Researcher: The target is TusD, the DsrE-family component of the bacterial TusBCD sulfur relay complex, and the binder is a 65-residue minibinder.

Target sequence: MKILVHLTHGPSAPTQADRAFLIAKTAIEEGHQVSMFLAGAAVELMRDENLNQTLGIGETAITLRDSVNSIIEGGGKIVLSKVSCGARGIEEAELEGKKVELGMPNALVKMTVENDRVITYG

Starting design: MSEAEYQENVMFFRILAEYLRPERFVQIFREETSGWSREEVEEIRRLLRQQGTPRQRRIVAFLDN

The predicted pose of the binder on its target:
């Protein structure tokens, strides 16, 4: 199944942000094809300071970086809103090496039409 | 926990029940609710049994094992 996870919760809502990545990661493990679209405050999650944090609860929680790496290694795609990045001063250089993509609002519409299910966190 | 918070958790667990195998769903449910009171766990389980598709409820029933 093709699944789009649309996330707008950022670092100030760590449980909801974590749950979006947890859903994406576990759906990939179950054999689904998963893409994420991050917009609004969610694009800030890709800064190193947030990637290095554990957003979930409990002793076995992993860092956001580990969740992102798991998703990408499992064939997932992560797209950040270019407009949201611009509004927050996130430059393409900050994203280099993180294997994410930038997209305009038409990318979200295209991804929504191309996927079988849309899960919205935000 | 407020009613709104319960409904947010119901949405989350229904999504997991839709896409995960039973054993993986049960594992994550127990991890996510490990800090909850007994009353809170009983209430969320009650809501999950009442809501969702037949498929989702079948997966949720594995919490009873």
């Amino acid at each position: 199944m093709k699944i789009l996870v649309h996330l707008t919760h950022g670092p100030s809502a760590p449980t909801q942000a974590d749950r979006a990545f947890l859903i994406a990661k576990t759906a990939i493990e179950e054999g689904h094809q998963v893409s994420m679209f991050l917009a609004g405050a969610a694009v800030e999650l890709m800064r190193d300071e947030n990637l290095n944090q554990t957003l979930g609860i409990g002793e076995t929680a992993i860092t956001l970086r580990d969740s992102v790496n798991s998703i990408i290694e499992g064939g997932g795609k992560i797209v950040l809103s270019k407009v949201s990045c611009g509004a927050r001063g996130i430059e393409e250089a900050e994203l280099e090496g993180k294997k994410v993509e930038l997209g305009m609002p038409n990318a979200l519409v295209k991804m929504t039409v191309e996927n079988d299910r849309v899960i919205t966190y935000g | 926990m407020s009613e709104a918070e319960y409904q947010e958790n119901v949405m989350f667990f229904r999504i997991l029940a839709e896409y995960l195998r039973p054993e993986r769903f049960v594992q994550i449910f127990r991890e996510e609710t490990s800090g909850w009171s007994r009353e809170e766990v009983e209430e969320i389980r009650r809501l999950l049994r009442q809501q969702g598709t037949p498929r989702q409820r079948r997966i949720v029933a594995f919490l009873d094992n």

How does this design sit?

Modeller: Every structure and outcome here is computed, with no experimental confirmation. From the binder's first helix, N9 hydrogen-bonds to target R19, while M11, F12, I15 and Y19 lie across a target helix and nearby strands. In the following loop, L20 and R21 meet target E30. From the second helix, I28 rests on target T26, and R24 and E32 form salt bridges with target E29 and R19, respectively. This design is the current lead until a mutant outranks it.

Researcher: Estimate whether R24→M improves, impairs or maintains binding.

Modeller: It likely impairs it. Binder R24 pairs with target E29, despite the like charge of target K25 nearby. Methionine cannot form that salt bridge, and the mutant has no reliable pose, suggesting that the attraction outweighs the repulsion.

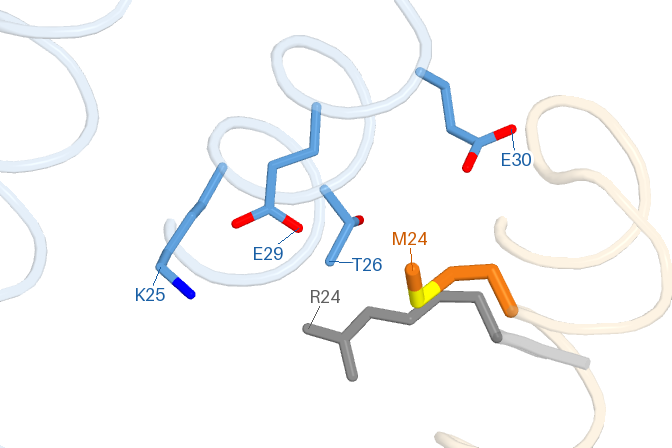
R24→M beside target K25, T26, E29 and E30, with the old side chain gray, the new one orange and target residues blue. In every panel, a dashed line is a polar contact in that particular model; the text counts only contacts that most of the models share.

Researcher: Do L20→F and I28→P together improve predicted affinity?

Modeller: No, predicted affinity drops sharply. Binder L20 lies against target T26 and E30, and binder I28 also meets T26, but the mutant's placement is uncertain. Phenylalanine may crowd the loop's site and proline may disrupt the second helix; this pair cannot separate those effects.

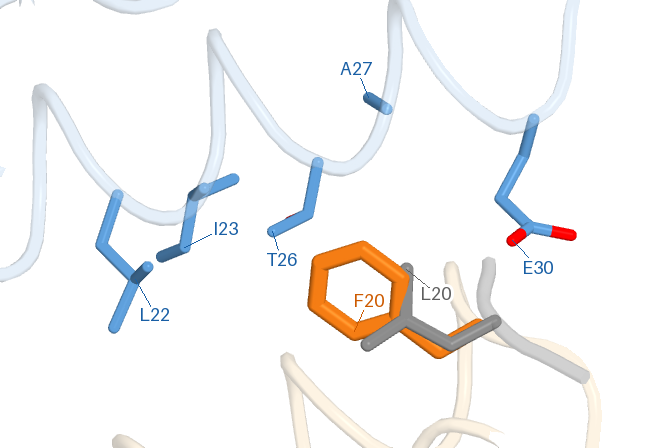
L20→F, overlaid on the earlier design's pose, with target L22, I23, T26, A27 and E30.

Researcher: Would one anticipate the R24→Y mutant binding less well than the current lead?

Modeller: Yes, weaker binding is anticipated. Tyrosine also gives up the salt bridge to target E29, and no dependable pose emerges. With both a flexible and an aromatic neutral replacement falling behind, the positive charge probably matters.

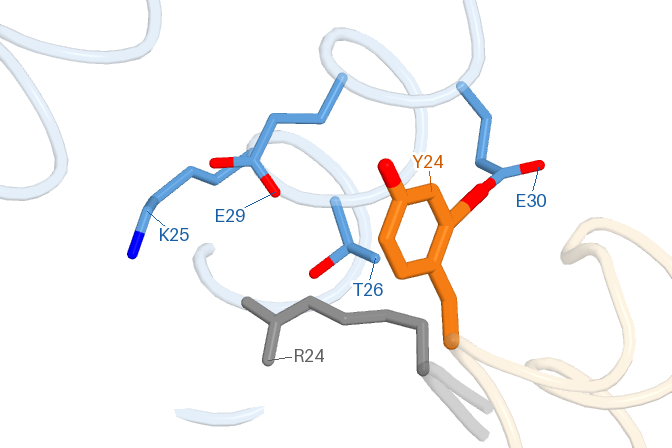
R24→Y with target K25, T26, E29 and E30.

Researcher: Is F12→Y a neutral change for predicted binding?

Modeller: No, it is predicted to be very detrimental. Binder F12 rests against target R19 and I23. The mutant cannot be placed with confidence, but the added hydroxyl may lack room or become buried without a hydrogen-bond partner.

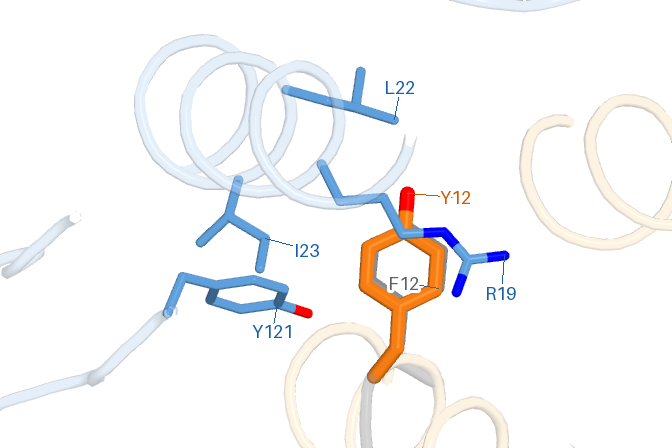
F12→Y, overlaid on the earlier design's pose, with target R19, L22, I23 and Y121.

Researcher: What is your estimate for F12→E?

Modeller: Binding is expected to suffer greatly. Glutamate could in principle pair with target R19, but there is no trustworthy pose to support that. Losing the ring against target I23 and pulling a charge out of water are plausible costs.

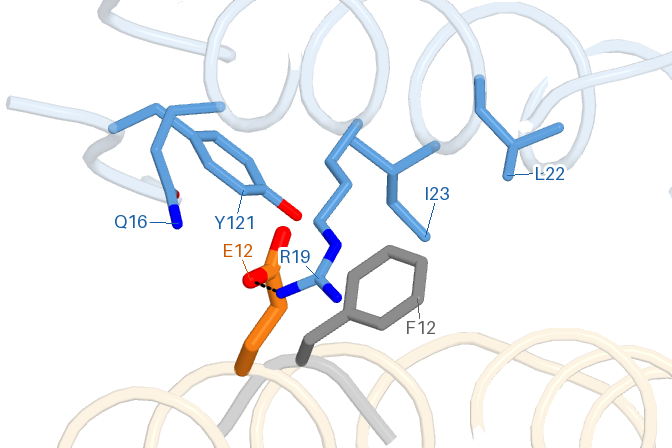
F12→E with target Q16, R19, L22, I23 and Y121.

Researcher: Could you tell me whether I28→W improves computed affinity?

Modeller: No, computed affinity falls steeply. Binder I28 fits against target T26, whereas the tryptophan mutant has no well-defined placement. The large indole may not fit between the second helix and the target.

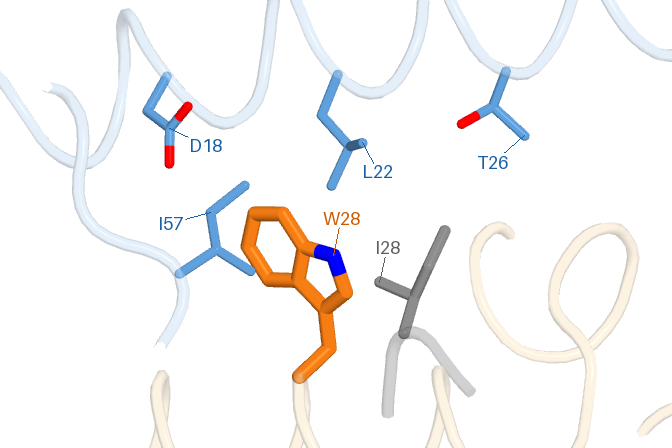
I28→W with target D18, L22, T26 and I57.

Researcher: Would you expect Y19→A to weaken binding?

Modeller: Yes, much weaker binding is expected. At the end of the first helix, binder Y19 covers target M1, I3, H32, R117 and I119. Alanine leaves the pose unresolved, probably because a methyl group fills too little of that patch.

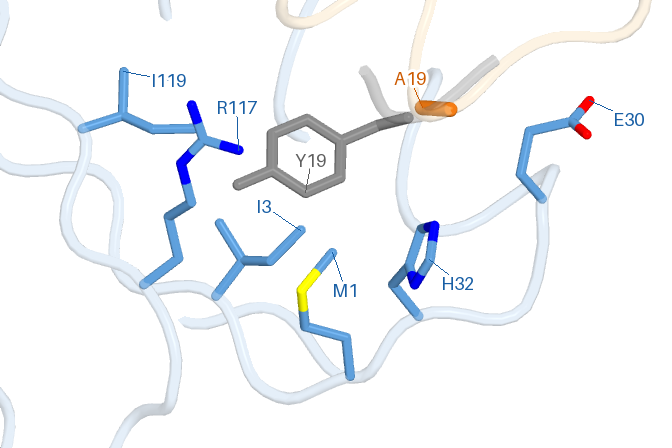
Y19→A with target M1, I3, E30, H32, R117 and I119.

Researcher: Is E32→Q neutral in the predictions?

Modeller: No, it is predicted to be beneficial, and this mutant becomes the current lead. Binder E32 forms a salt bridge with target R19 but sits near negatively charged target D18. Glutamine only grazes target R19, L22 and I57, and the backbone hydrogen bond from binder R21 to target E30 disappears. Relief of the repulsion may outweigh those losses.

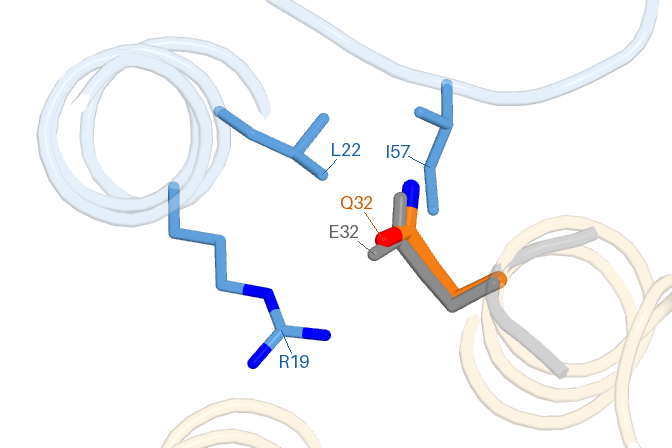
E32→Q with target R19, L22 and I57.

Researcher: With Q32 in place, estimate the effect of L16→Q.

Modeller: It is predicted to impair binding severely. Binder L16, in the first helix, only brushes target I23 and T26, and the mutant lacks a reliable pose, so the contacts explain little. Leucine may help keep the neighbouring side chains in position.

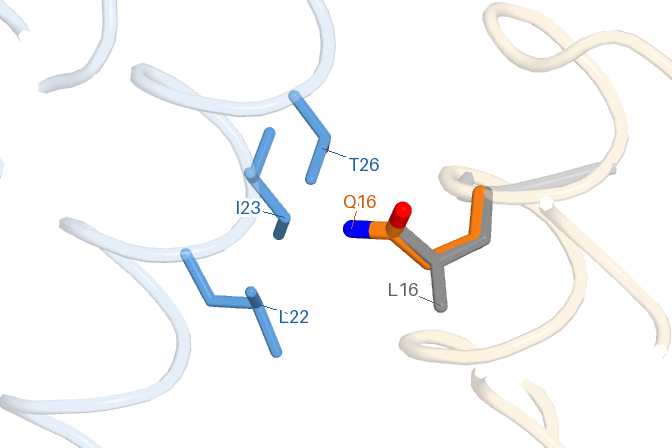
L16→Q, overlaid on the earlier design's pose, with target L22, I23 and T26.

Researcher: Does L20→H raise modelled affinity?

Modeller: No, modelled affinity drops a long way. The loop leucine nestles against target T26 and E30, while histidine leaves the binder's placement in doubt. A flat, more polar ring is probably a poor substitute for that aliphatic contact.

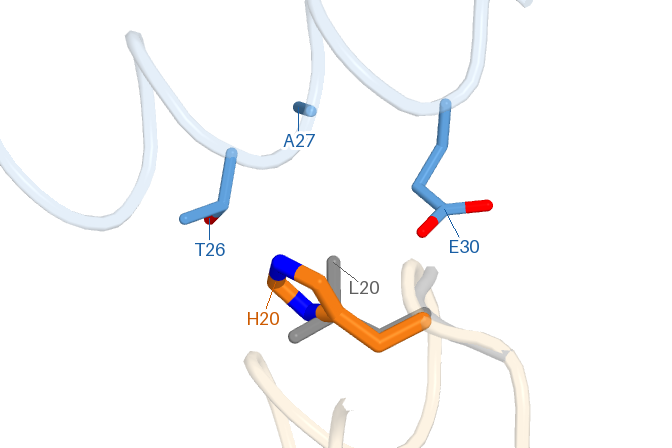
L20→H, overlaid on the earlier design's pose, with target T26, A27 and E30.

Researcher: Would one anticipate weaker binding from M11→Y?

Modeller: No, one would anticipate better binding, and Y11 joins Q32 in the current lead. Methionine lies against target Y121. Tyrosine keeps that contact and adds a hydrogen bond to the backbone of target T120. A ring with a polar tip seems well suited to this strand, which offers both an aromatic neighbour and accessible backbone.

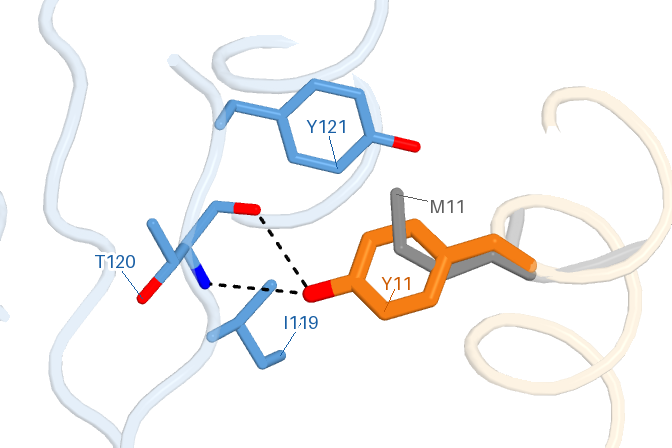
M11→Y with target I119, T120 and Y121.

Researcher: Is F12→M predicted to be neutral?

Modeller: No, the predicted loss is large. In the current lead, F12 touches target R19, L22 and I23; with methionine there is no convincing pose. Being hydrophobic is apparently insufficient, and the phenyl ring's shape and rigidity may be what this site favors.

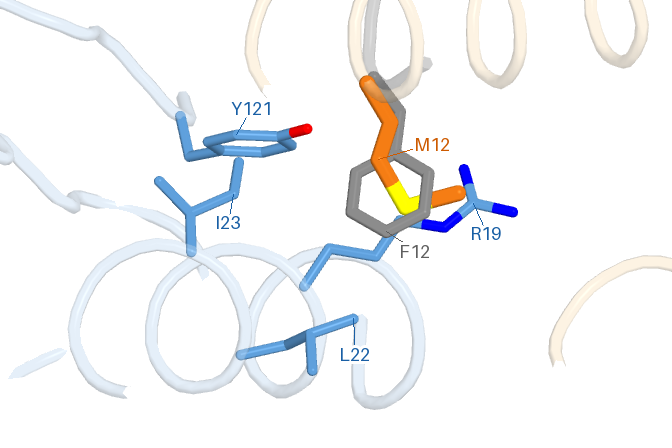
F12→M with target R19, L22, I23 and Y121.

Researcher: Should L16→K improve, impair or maintain predicted binding?

Modeller: It is expected to impair it greatly. Leucine's light contact with target I23 and T26 again explains little, and the lysine mutant's pose is uncertain. Taken with glutamine, this suggests a sheltered position that tolerates polar groups poorly.

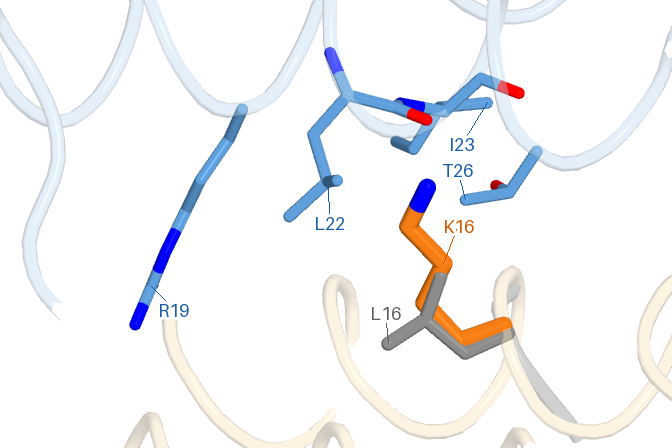
L16→K, overlaid on the earlier design's pose, with target R19, L22, I23 and T26.

Researcher: Does combining F12→K with Y19→N improve predicted affinity?

Modeller: No, predicted affinity is far lower. Binder F12 covers target R19, L22 and I23, while binder Y19 meets target I3, H32 and I119 and makes a backbone hydrogen bond to H32. Both rings give way to polar side chains, and no firm pose remains. Lysine might also repel target R19, but the loss cannot be divided between the mutations.

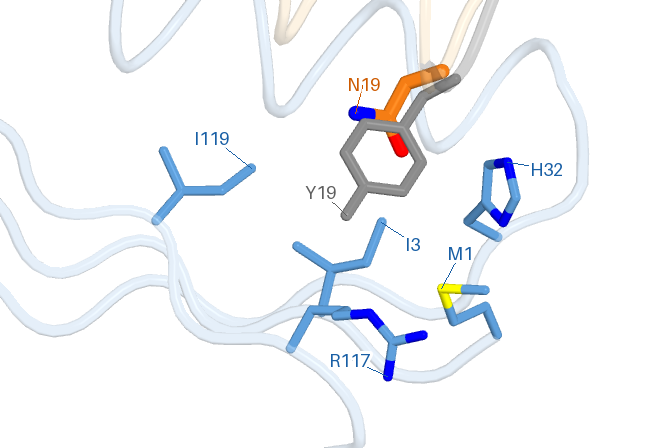
Y19→N, overlaid on the earlier design's pose, with target M1, I3, H32, R117 and I119.

Researcher: Would you expect the Y19→L mutant to bind less well than the current lead?

Modeller: No, better binding is expected, so L19 is carried forward. Leucine keeps the contact with target I3 and the backbone hydrogen bond to target H32, though it gives up tyrosine's packing against H32 and I119. Binder I28 also regains contact with target T26. Leucine may be compact enough to let the binder settle while supplying nonpolar bulk that alanine lacks.

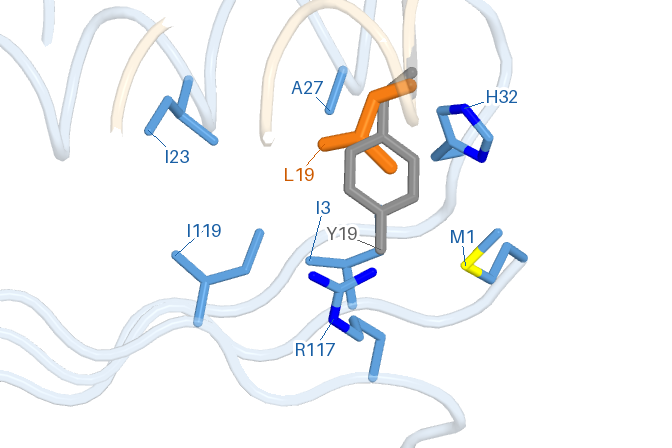
Y19→L with target M1, I3, I23, A27, H32, R117 and I119.

Researcher: Is I15→E neutral as far as computed binding goes?

Modeller: No, it is computed to be highly detrimental. Binder I15, in the first helix, spans target I23 and I119. Glutamate retains I119 and forms a salt bridge with target R117, but loses I23. Binder Y11 and E18 gain contacts with target I119 and R117, respectively. These additions apparently cannot repay the cost of placing a charge in a nonpolar site.

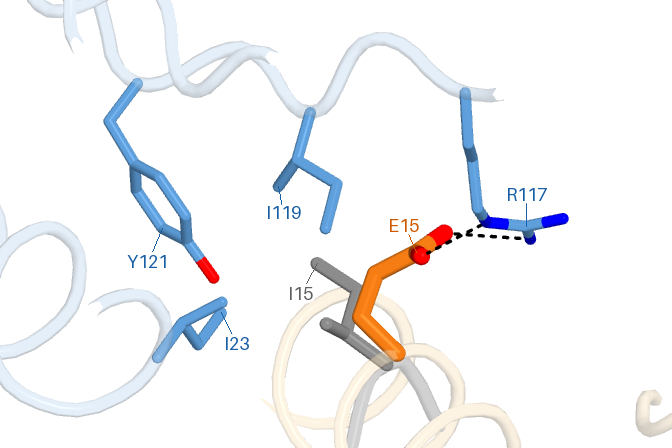
I15→E with target I23, R117, I119 and Y121.

Researcher: Estimate the effect of W36→Y together with I59→T.

Modeller: The pair is predicted to improve binding, and both enter the current lead. In a binder loop, W36 has no consistent target contact, whereas Y36 hydrogen-bonds to target R19. Binder position 59, in the fourth helix, makes no lasting contact before or after. Elsewhere, binder L16 now rests on target I23, and binder E18 on target R117. The hydrogen bond is a plausible contributor, but neither mutation appears alone, so neither can take the credit.

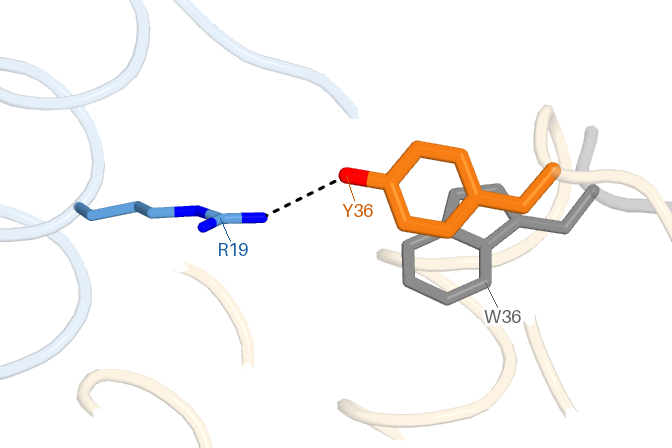
W36→Y with target R19.

Researcher: Could you tell me whether I28→M improves modelled affinity?

Modeller: No, modelled affinity drops sharply. In the current lead, I28 lies against target E59; methionine meets target L22 instead. Binder L16 loses target I23, and binder L19 loses both target I3 and its backbone hydrogen bond to target H32. The longer side chain may shift the binder enough to loosen its first helix.

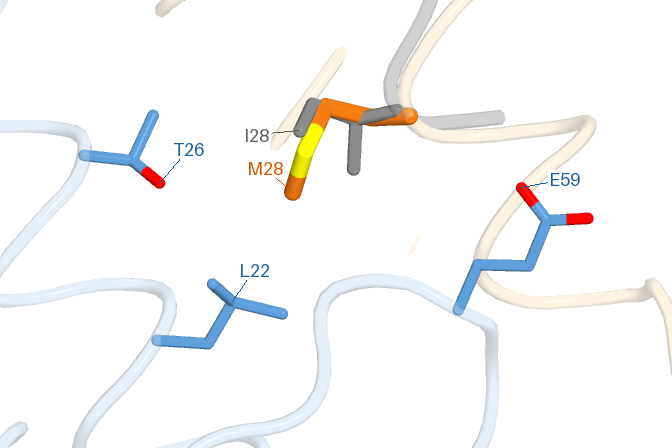
I28→M with target L22, T26 and E59.

Researcher: Would one anticipate weaker binding with I15→F?

Modeller: Yes, far weaker binding is anticipated. Phenylalanine keeps isoleucine's contacts with target I23 and I119 and adds target I3, R117 and V118. Binder L19 gains target H32, and binder Y11 trades target Y121 for I119. However, binder F12 loses target L22, and binder Q32 loses a hydrogen bond to the backbone of target I57. The ring seems to gain local contact at the expense of the wider fit.

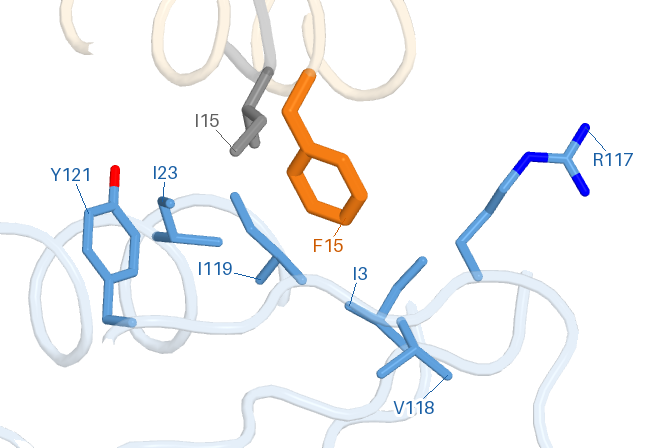
I15→F with target I3, I23, R117, V118, I119 and Y121.

Researcher: Which design ranks best overall?

Modeller: The one carrying M11→Y, Y19→L, E32→Q, W36→Y and I59→T. It ranks far above the start, and its interface is predicted with confidence.

Final design: MSEAEYQENVYFFRILAELLRPERFVQIFREQTSGYSREEVEEIRRLLRQQGTPRQRRTVAFLDN

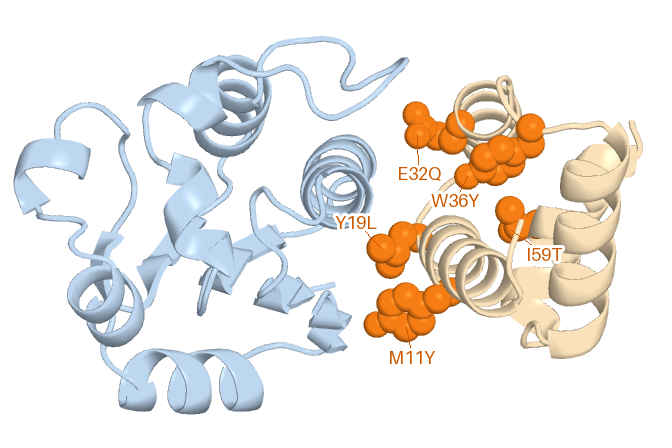
The whole final complex, with the target pale blue, the binder pale orange and side chains that differ from the start as orange spheres.

Researcher: What does this target want from a binder?

Modeller: The predictions favor a closely fitted nonpolar core. On the binder, that means phenylalanine at 12 against target R19, L22 and I23, isoleucine at 15 between target I23 and I119, and leucines at 16, 19 and 20 against target I23, I3 and T26, respectively. Isoleucine is also preferred at binder position 28.

Around that core, they favor tyrosine at binder position 11 to reach the backbone of target T120, arginine at 24 to pair with target E29 and E59, and neutral glutamine at 32. Binder N9 and Y36 hydrogen-bond to target R19, and binder E18 and R21 pair with target R117 and E30, though their individual worth is untested.

The predictions argue against polar or charged side chains in the core, alanine at binder position 19, larger or longer residues at 15 or 28, removing the charge at 24, and an acid at 32 near target D18. An added contact appears to help only when the rest of the interface stays well seated.